# Shaping a nanobody against a YhcH/YjgK/YiaL family protein

An aspartate at the end of a strand marks this site on the target, a YhcH/YjgK/YiaL family protein. The starting nanobody meets its backbone with CDR1 and its side chain with CDR2, while CDR3 spreads over neighbouring strands and loops.

Target sequence: MILDLLSNAQLYYNQGPLFTKAFEYLSQTDFSKVEKGKYELDGQNLFAIVNEYDTVSPDNEQMESHKKYIDIQYIVAGAERIGHDFLKTQTPSQAYDNEKDFMLWGEKPSFFSVLQQGMFAVFFPHDLHMPNIKIDAPAYVKKVVIKVAVQ

Starting nanobody: QVQLQESGGGLVQPGSSLRLSCAASGFDFGDYYMHWVRQAPGKGPEWVSIIDPTGRRTNYATSVKGRFSISRDNPSKTLYLQMNSLRPEDSAVYYCARLRPRLSLSGIFFILDYRGQGTQVTVSS

In silico complex, binder last:
């Protein structure tokens, strides 16, 4: 897992050319002018999902993970908590859905981070995460999720 | 204990209006996306409308857009569906449901985690 400011994204360019392209897209785009939707950056190898939503209660939520794609989750507006854990010996509560590229985990997060405007998190396939969680009360968030194909 | 209780259904003529209510208890209602789904006899469930926790954003199935209006009153823990210009094809059991959002490769999708008992709406001449 990586958690940082977009202004520090150059520290992570060594993850590969798709990461560099993703961070350049995030840095060069005025997302206040971008509507919700899916935007291809390099075919199925790299695409962006622009989402707008209200944050929710962590109660009855489960952590998720992905196998086909690495997530770069970037906060454009608002703030949220994300619950975290590392994959060790846990067993999934819901088996991998190949079509939607996710699986669920029933354990509670071991810790929460707070992501504010201008911050991003990177979730690799072994990073269990519970995103979209309210800080105090439900609040609006605009978030970009870059899907980076696992090579 | 999570409970969702729908009310306000009935038998009405085409072109009539109805207002459905859903009383929620046993959870922090204002923290959740809420949903109306309907099921006609012999058909699978059909998504009708969704509202975010704050009530700021709503969305509708194309079959009901412009005729139905979803709302919520978080202090009273109540979800509403105003149904105008009712048609025979709107006849169904209407369910109030609590949702959890998930991110997918196509954007946000929702998982239903609780549903009420339903209220019958019948539109016939």
């Amino acid at each position: 897992m990586i958690l940082d400011l977009l202004s520090n994204a150059q520290l992570y360019y060594n993850q590969g050319p798709l990461f560099t392209k993703a961070f350049e897209y995030l840095s060069q785009t005025d997302f206040s002018k971008v509507e919700k939707g899916k935007y291809e950056l390099d075919g199925q190898n790299l695409f962006a999902i622009v989402n707008e939503y209200d944050t929710v209660s962590p109660d009855n939520e489960q952590m998720e993970s992905h196998k086909k794609y690495i997530d770069i989750q970037y906060i454009v507006a608002g703030a949220e908590r994300i619950g975290h854990d590392f994959l060790k010996t846990q067993t999934p509560s819901q088996a991998y859905d190949n079509e939607k590229d996710f699986m669920l985990w029933g354990e509670k997060p071991s810790f929460f981070s707070v992501l504010q405007q201008g911050m991003f998190a990177v979730f690799f396939p072994h990073d269990l995460h519970m995103p979209n969680i309210k800080i105090d009360a439900p609040a609006y968030v605009k978030k970009v999720v870059i899907k980076v194909a696992v090579q | 204990q999570v409970q969702l209780q729908e009310s306000g259904g009935g038998l009405v003529q085409p072109g009539s209006s109805l207002r459905l209510s859903c009383a929620a208890s046993g959870f922090d209602f204002g923290d959740y996306y809420m949903h109306w789904v309907r099921q006609a006899p012999g058909k699978g469930p059909e998504w009708v409308s969704i509202i975010d926790p704050t009530g700021r954003r709503t969305n509708y199935a194309t079959s009901v857009k412009g005729r139905f209006s979803i709302s919520r009153d978080n202090p009273s823990k109540t979800l509403y569906l105003q149904m105008n210009s009712l048609r025979p094809e709107d006849s169904a059991v209407y369910y109030c449901a609590r949702l959890r959002p998930r991110l997918s490769l196509s954007g946000i999708f929702f998982i239903l985690d609780y549903r009420g008992q339903g209220t019958q709406v019948t539109v016939s001449s």

All structures and binding outcomes here are computed rather than measured. Residues are numbered sequentially along each chain, not by an antibody scheme. Each variant makes one substitution in the incumbent, the best design so far, and is compared with it.

## 1. Y33I

Problem: Can isoleucine replace the binder's Tyr33 in CDR1?

Solution: Y33I is predicted to be severely damaging. Tyrosine hydrogen-bonds to the backbone of target Asp54 and rests against target Val56. Isoleucine lacks both ring and hydroxyl, a plausible cause, though the variant cannot be placed reliably on the target.

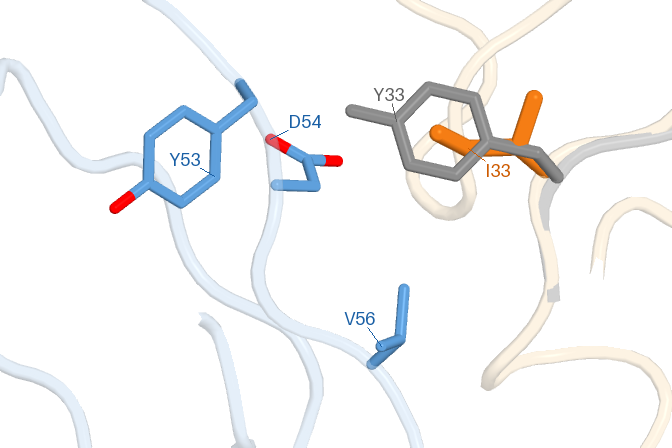
Y33I laid onto the earlier pose near target Tyr53, Asp54 and Val56, with the old side chain gray, the new one orange and target residues blue. Each close-up shows one of several predicted models, with close polar atoms joined by dashes; some don't hold up in repeat predictions, and the text doesn't count them.

## 2. R102T

Problem: What happens when Arg102 in the binder's CDR3 becomes threonine?

Solution: The prediction for R102T is damaging. Arginine forms a salt bridge with target Glu61 and lies against target Leu104. Threonine may be too short to reach this surface, but its modelled position is too uncertain to tell.

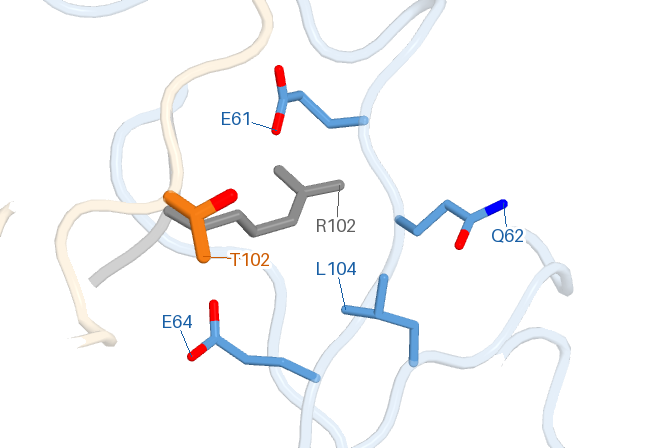
R102T with target Glu61, Glu64 and Leu104.

## 3. D52A

Problem: How does alanine fare in place of the binder's Asp52 in CDR2?

Solution: D52A is predicted to be advantageous, and this variant becomes the incumbent. The aspartate sits close to target Asp54, bringing negative charges together. Alanine keeps the contact without the charge, which probably relieves repulsion.

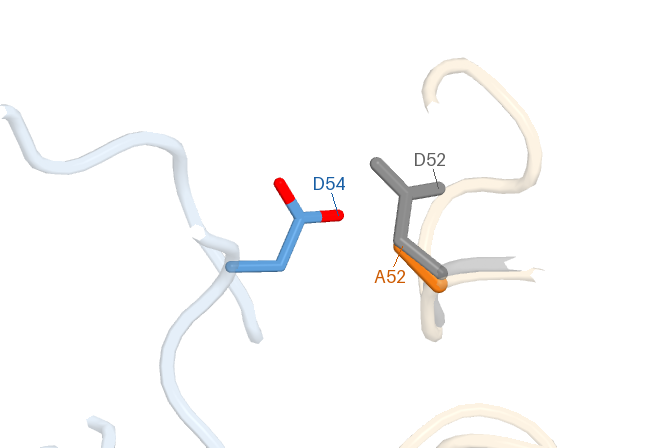
D52A beside target Asp54.

## 4. R102Q

Problem: What does glutamine do in place of the binder's Arg102?

Solution: R102Q is predicted to be tolerated, with no clear change, so arginine stays. Glutamine trades the salt bridge with target Glu61 for a hydrogen bond to target Glu64 and contact with target Phe102. Binder Arg100 also loses its bond to the backbone of target Asn60. The gains and losses appear to balance.

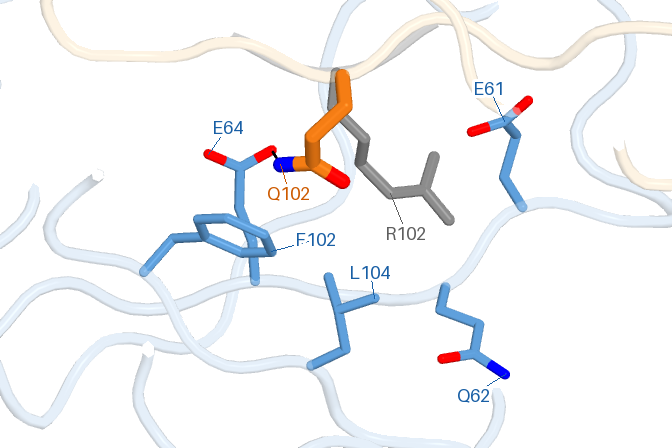
R102Q among target Glu61, Glu64, Phe102 and Leu104.

## 5. L103Q

Problem: What follows from changing the binder's Leu103, in CDR3, to glutamine?

Solution: Predicted to be advantageous, L103Q is carried forward. Leucine only grazes a largely polar patch that includes target Asn51, Glu64, Gln73 and Lys143. Glutamine hydrogen-bonds to that asparagine, suggesting that an amide suits these surroundings better than a loosely held hydrocarbon.

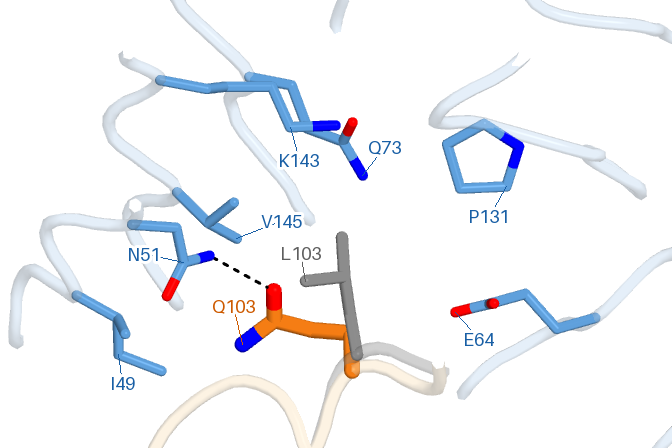
L103Q with target Asn51, Glu64, Gln73 and Lys143.

## 6. A52F

Problem: How does phenylalanine compare with alanine at binder position 52?

Solution: A52F is predicted to be damaging, and alanine remains. The ring touches target Tyr53 as well as Asp54, but binder Asp31 loses its backbone bond with target Ser57, and binder Arg100 loses a salt bridge with target Glu61. Although binder Arg57 is no longer near the like charge of target Lys36, the extra bulk seems to unsettle the overall fit.

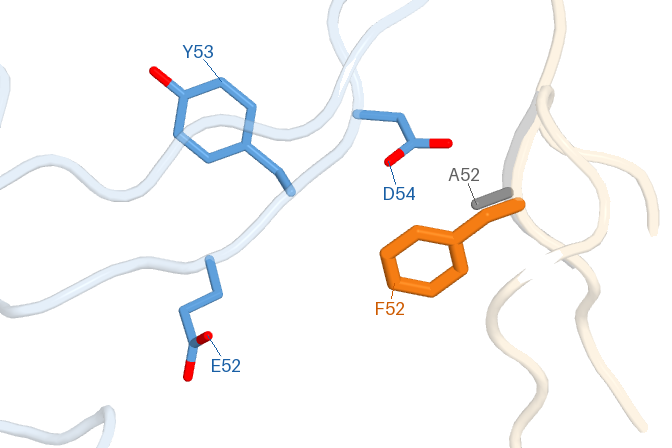
A52F near target Glu52, Tyr53 and Asp54.

## 7. P101M

Problem: What if the binder's Pro101, in CDR3, becomes methionine?

Solution: The incumbent takes on P101M, which is predicted to be advantageous. Proline contacts target Val56, whereas methionine also reaches target Tyr53 and Asn132. This broader packing apparently outweighs the loss of the salt bridge between binder Arg100 and target Glu61.

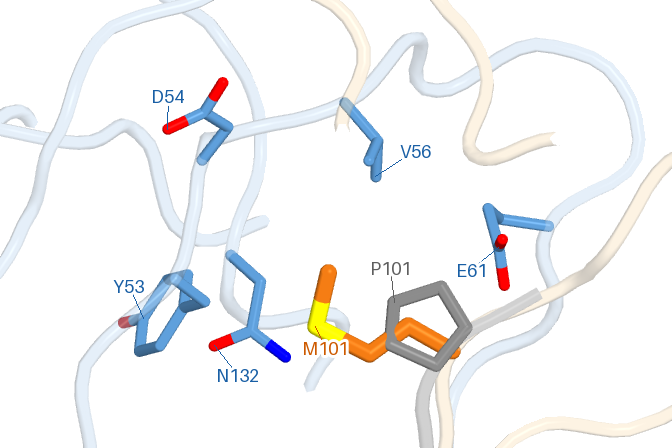
P101M with target Tyr53, Val56 and Asn132.

## 8. D113W

Problem: Does tryptophan suit the place of the binder's Asp113, late in CDR3?

Solution: D113W is predicted to be damaging and is dropped. Aspartate only brushes target Asn60, while tryptophan settles against it. The contacts do not explain the setback.

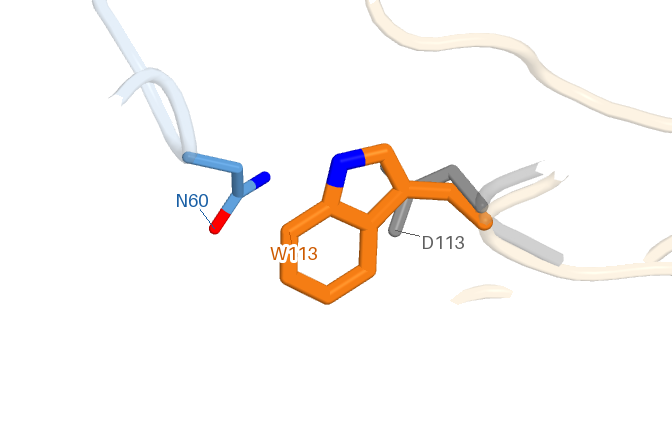
D113W beside target Asn60.

## 9. R57Y

Problem: What is the effect of tyrosine in place of Arg57 in the binder's CDR2?

Solution: R57Y is predicted to be neutral, leaving the incumbent unchanged. Arginine lies against target Glu52 but also near the positive charge of target Lys36. Tyrosine makes no lasting contact, so a useful interaction and an unfavorable one may vanish together.

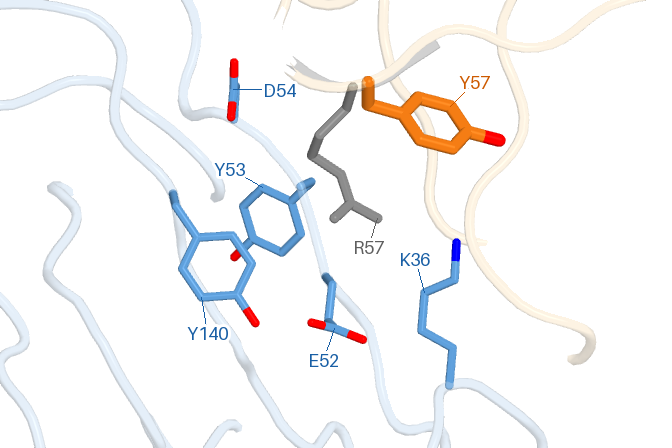
R57Y with target Lys36, Glu52 and Tyr140.

## 10. M101Q

Problem: How does glutamine compare with the binder's new Met101?

Solution: Methionine stays, as M101Q is predicted to be damaging. Glutamine still touches target Val56 and Asn132, hydrogen-bonds to the latter, and bonds through its backbone to target Glu61. However, it loses target Tyr53. Nonpolar packing against that ring may be worth more than polar bonds that must compete with water.

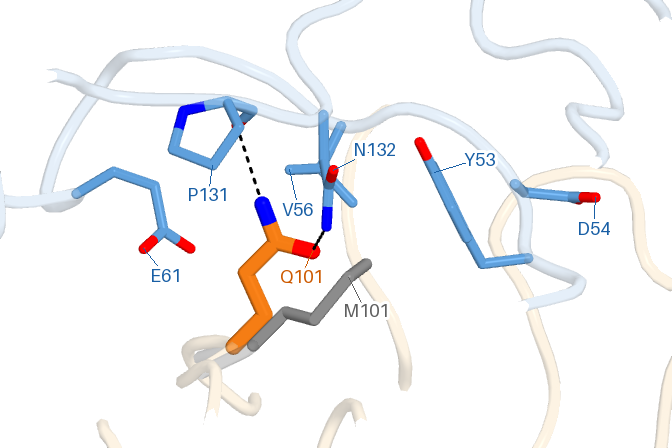
M101Q among target Tyr53, Val56, Glu61 and Asn132.

## 11. Y32K

Problem: Can lysine stand in for Tyr32 in the binder's CDR1?

Solution: Y32K is predicted to be tolerated but no better, so it is not kept. Tyrosine leans on target Ser57 and bonds to the backbone of target Asp59. Lysine instead hydrogen-bonds to target Ser57 and Asn60, while binder Arg98 and Arg100 gain contacts with target Asn60 and Gln62, respectively. This target loop seems to accept either arrangement.

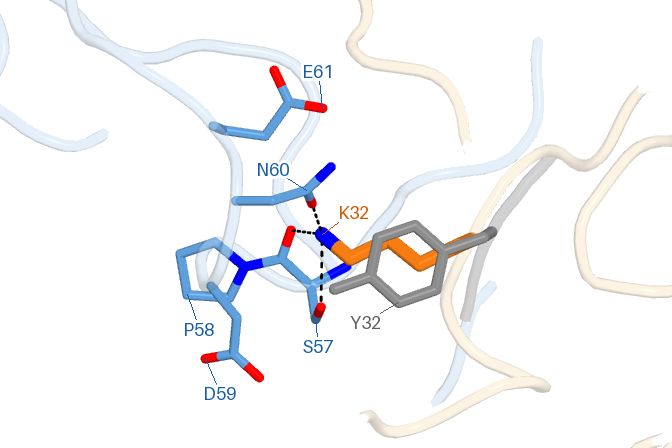
Y32K near target Ser57, Asp59 and Asn60.

## 12. P53Q

Problem: What happens when Pro53 in the binder's CDR2 becomes glutamine?

Solution: P53Q is predicted to be strongly damaging. Glutamine keeps proline's contacts with target Asp54 and Pro138 and adds a bond to the backbone of target Thr55. Yet binder Asp31 loses its backbone bond with target Ser57 and its contact with target Pro138, and binder Tyr32 comes away from that serine. Compact, rigid proline may help the neighbouring CDR1 sit in place.

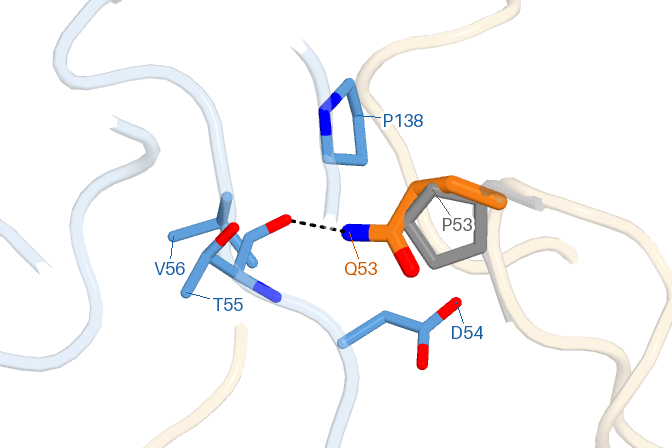
P53Q with target Asp54, Thr55 and Pro138.

## 13. D31K

Problem: What does reversing the charge of the binder's Asp31, in CDR1, do?

Solution: The prediction for D31K is heavily damaging. Lysine preserves the backbone bond with target Ser57 and the packing against target Ser57, Lys134 and Pro138, but the salt bridge to Lys134 disappears. Facing that lysine with another positive charge is the likely cost, even though binder Asp28 no longer sits near the like charge of target Asp59.

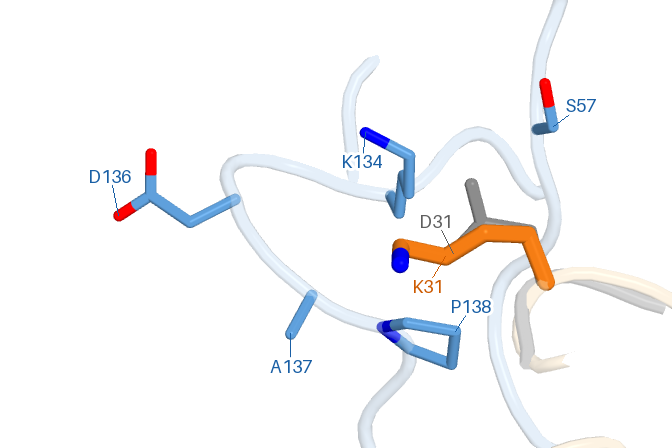
D31K beside target Ser57, Lys134 and Pro138.

## 14. Y33F

Problem: What if the binder's Tyr33 becomes phenylalanine, the same ring without the hydroxyl?

Solution: Y33F is predicted to be damaging. The ring still meets target Val56, but the hydrogen bond and packing with target Asp54 are gone. Binder Arg100 regains its salt bridge with target Glu61 without making up the difference, which points to a real role for the hydroxyl.

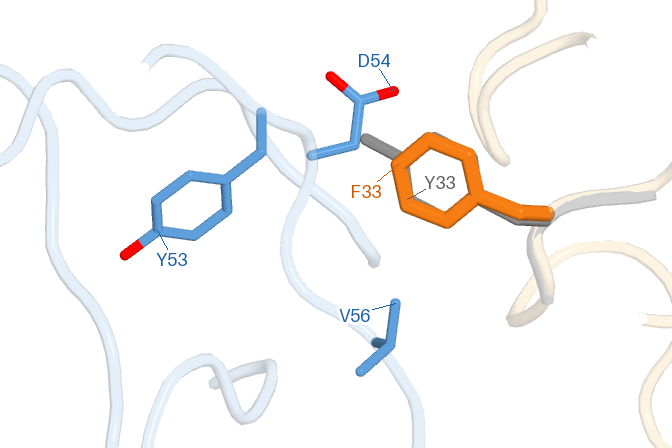
Y33F with target Tyr53, Asp54 and Val56.

## 15. Y33R

Problem: How does arginine, a long hydrogen-bond donor, fare at binder position 33?

Solution: Y33R is predicted to be very damaging. Arginine merely skims target Asp54 and Val56, and binder Thr54 loses its hydrogen bonds and packing with that aspartate. New contacts elsewhere, including a salt bridge from binder Arg57 to target Asp54, suggest a shifted interface that does not compensate.

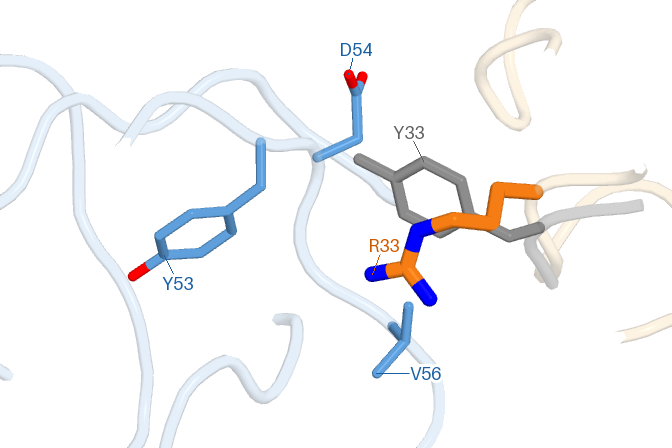
Y33R near target Tyr53, Asp54 and Val56.

## 16. Y33S

Problem: Can serine, a small side chain with a hydroxyl, serve at binder position 33?

Solution: Predicted to be severely damaging, Y33S is set aside. Serine has no stable contact with the target. Binder Asp31 and Thr54 lose their backbone bonds to target Ser57 and Asp54, respectively, although binder Arg57 and Leu105 gain polar contacts. The hydroxyl evidently needs tyrosine's ring to carry it to its partner.

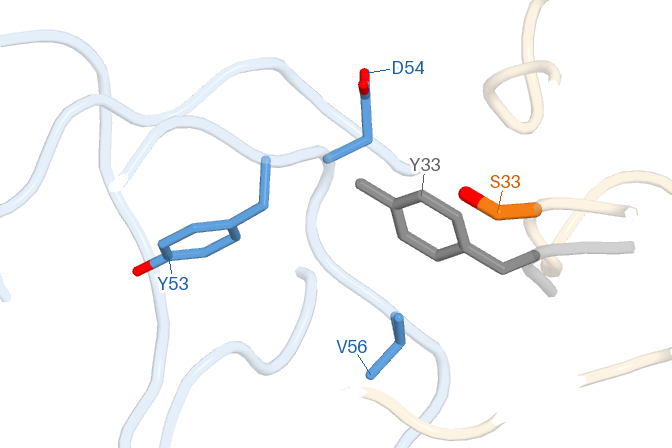
Y33S beside target Tyr53, Asp54 and Val56.

## What this target wants

The best design combines D52A/P101M/L103Q. It is predicted to be far better than the starting nanobody, and its interface is modelled with confidence.

Final nanobody: QVQLQESGGGLVQPGSSLRLSCAASGFDFGDYYMHWVRQAPGKGPEWVSIIAPTGRRTNYATSVKGRFSISRDNPSKTLYLQMNSLRPEDSAVYYCARLRMRQSLSGIFFILDYRGQGTQVTVSS

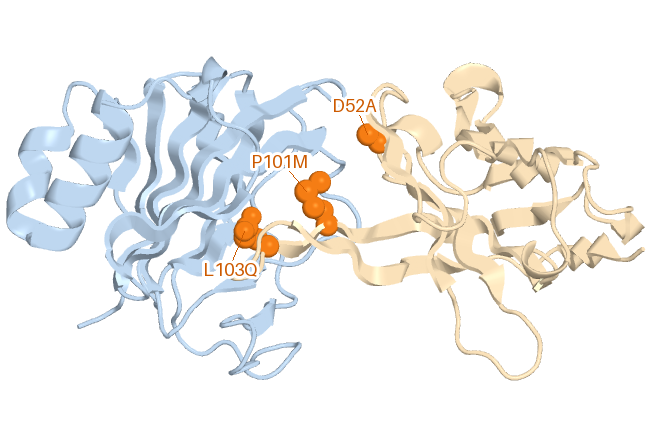
The final complex, with the target pale blue, the binder pale orange and the side chains that differ from the start as orange spheres.

Around target Asp54, the predictions favor a binder with a small, uncharged residue at 52, proline at 53 and the hydrogen bonds of Thr54 intact. They favor tyrosine at binder position 33, where phenylalanine costs less than the nonaromatic replacements but still falls short. At binder position 31, they favor an acid facing target Lys134.

In CDR3, the predictions favor a flexible nonpolar side chain at 101 that reaches target Tyr53, a long polar one at 102, and an amide at 103 for target Asn51. Binder Leu105, Ile108 and Phe109 supply further packing, though no variant tests them. Binder positions 32 and 57 each accept the alternative tried.

The models argue against putting like charges at binder positions 31 and 52, or large rings at 52 and 113. They also disfavor any local gain that comes at the price of the backbone bond between binder Asp31 and target Ser57.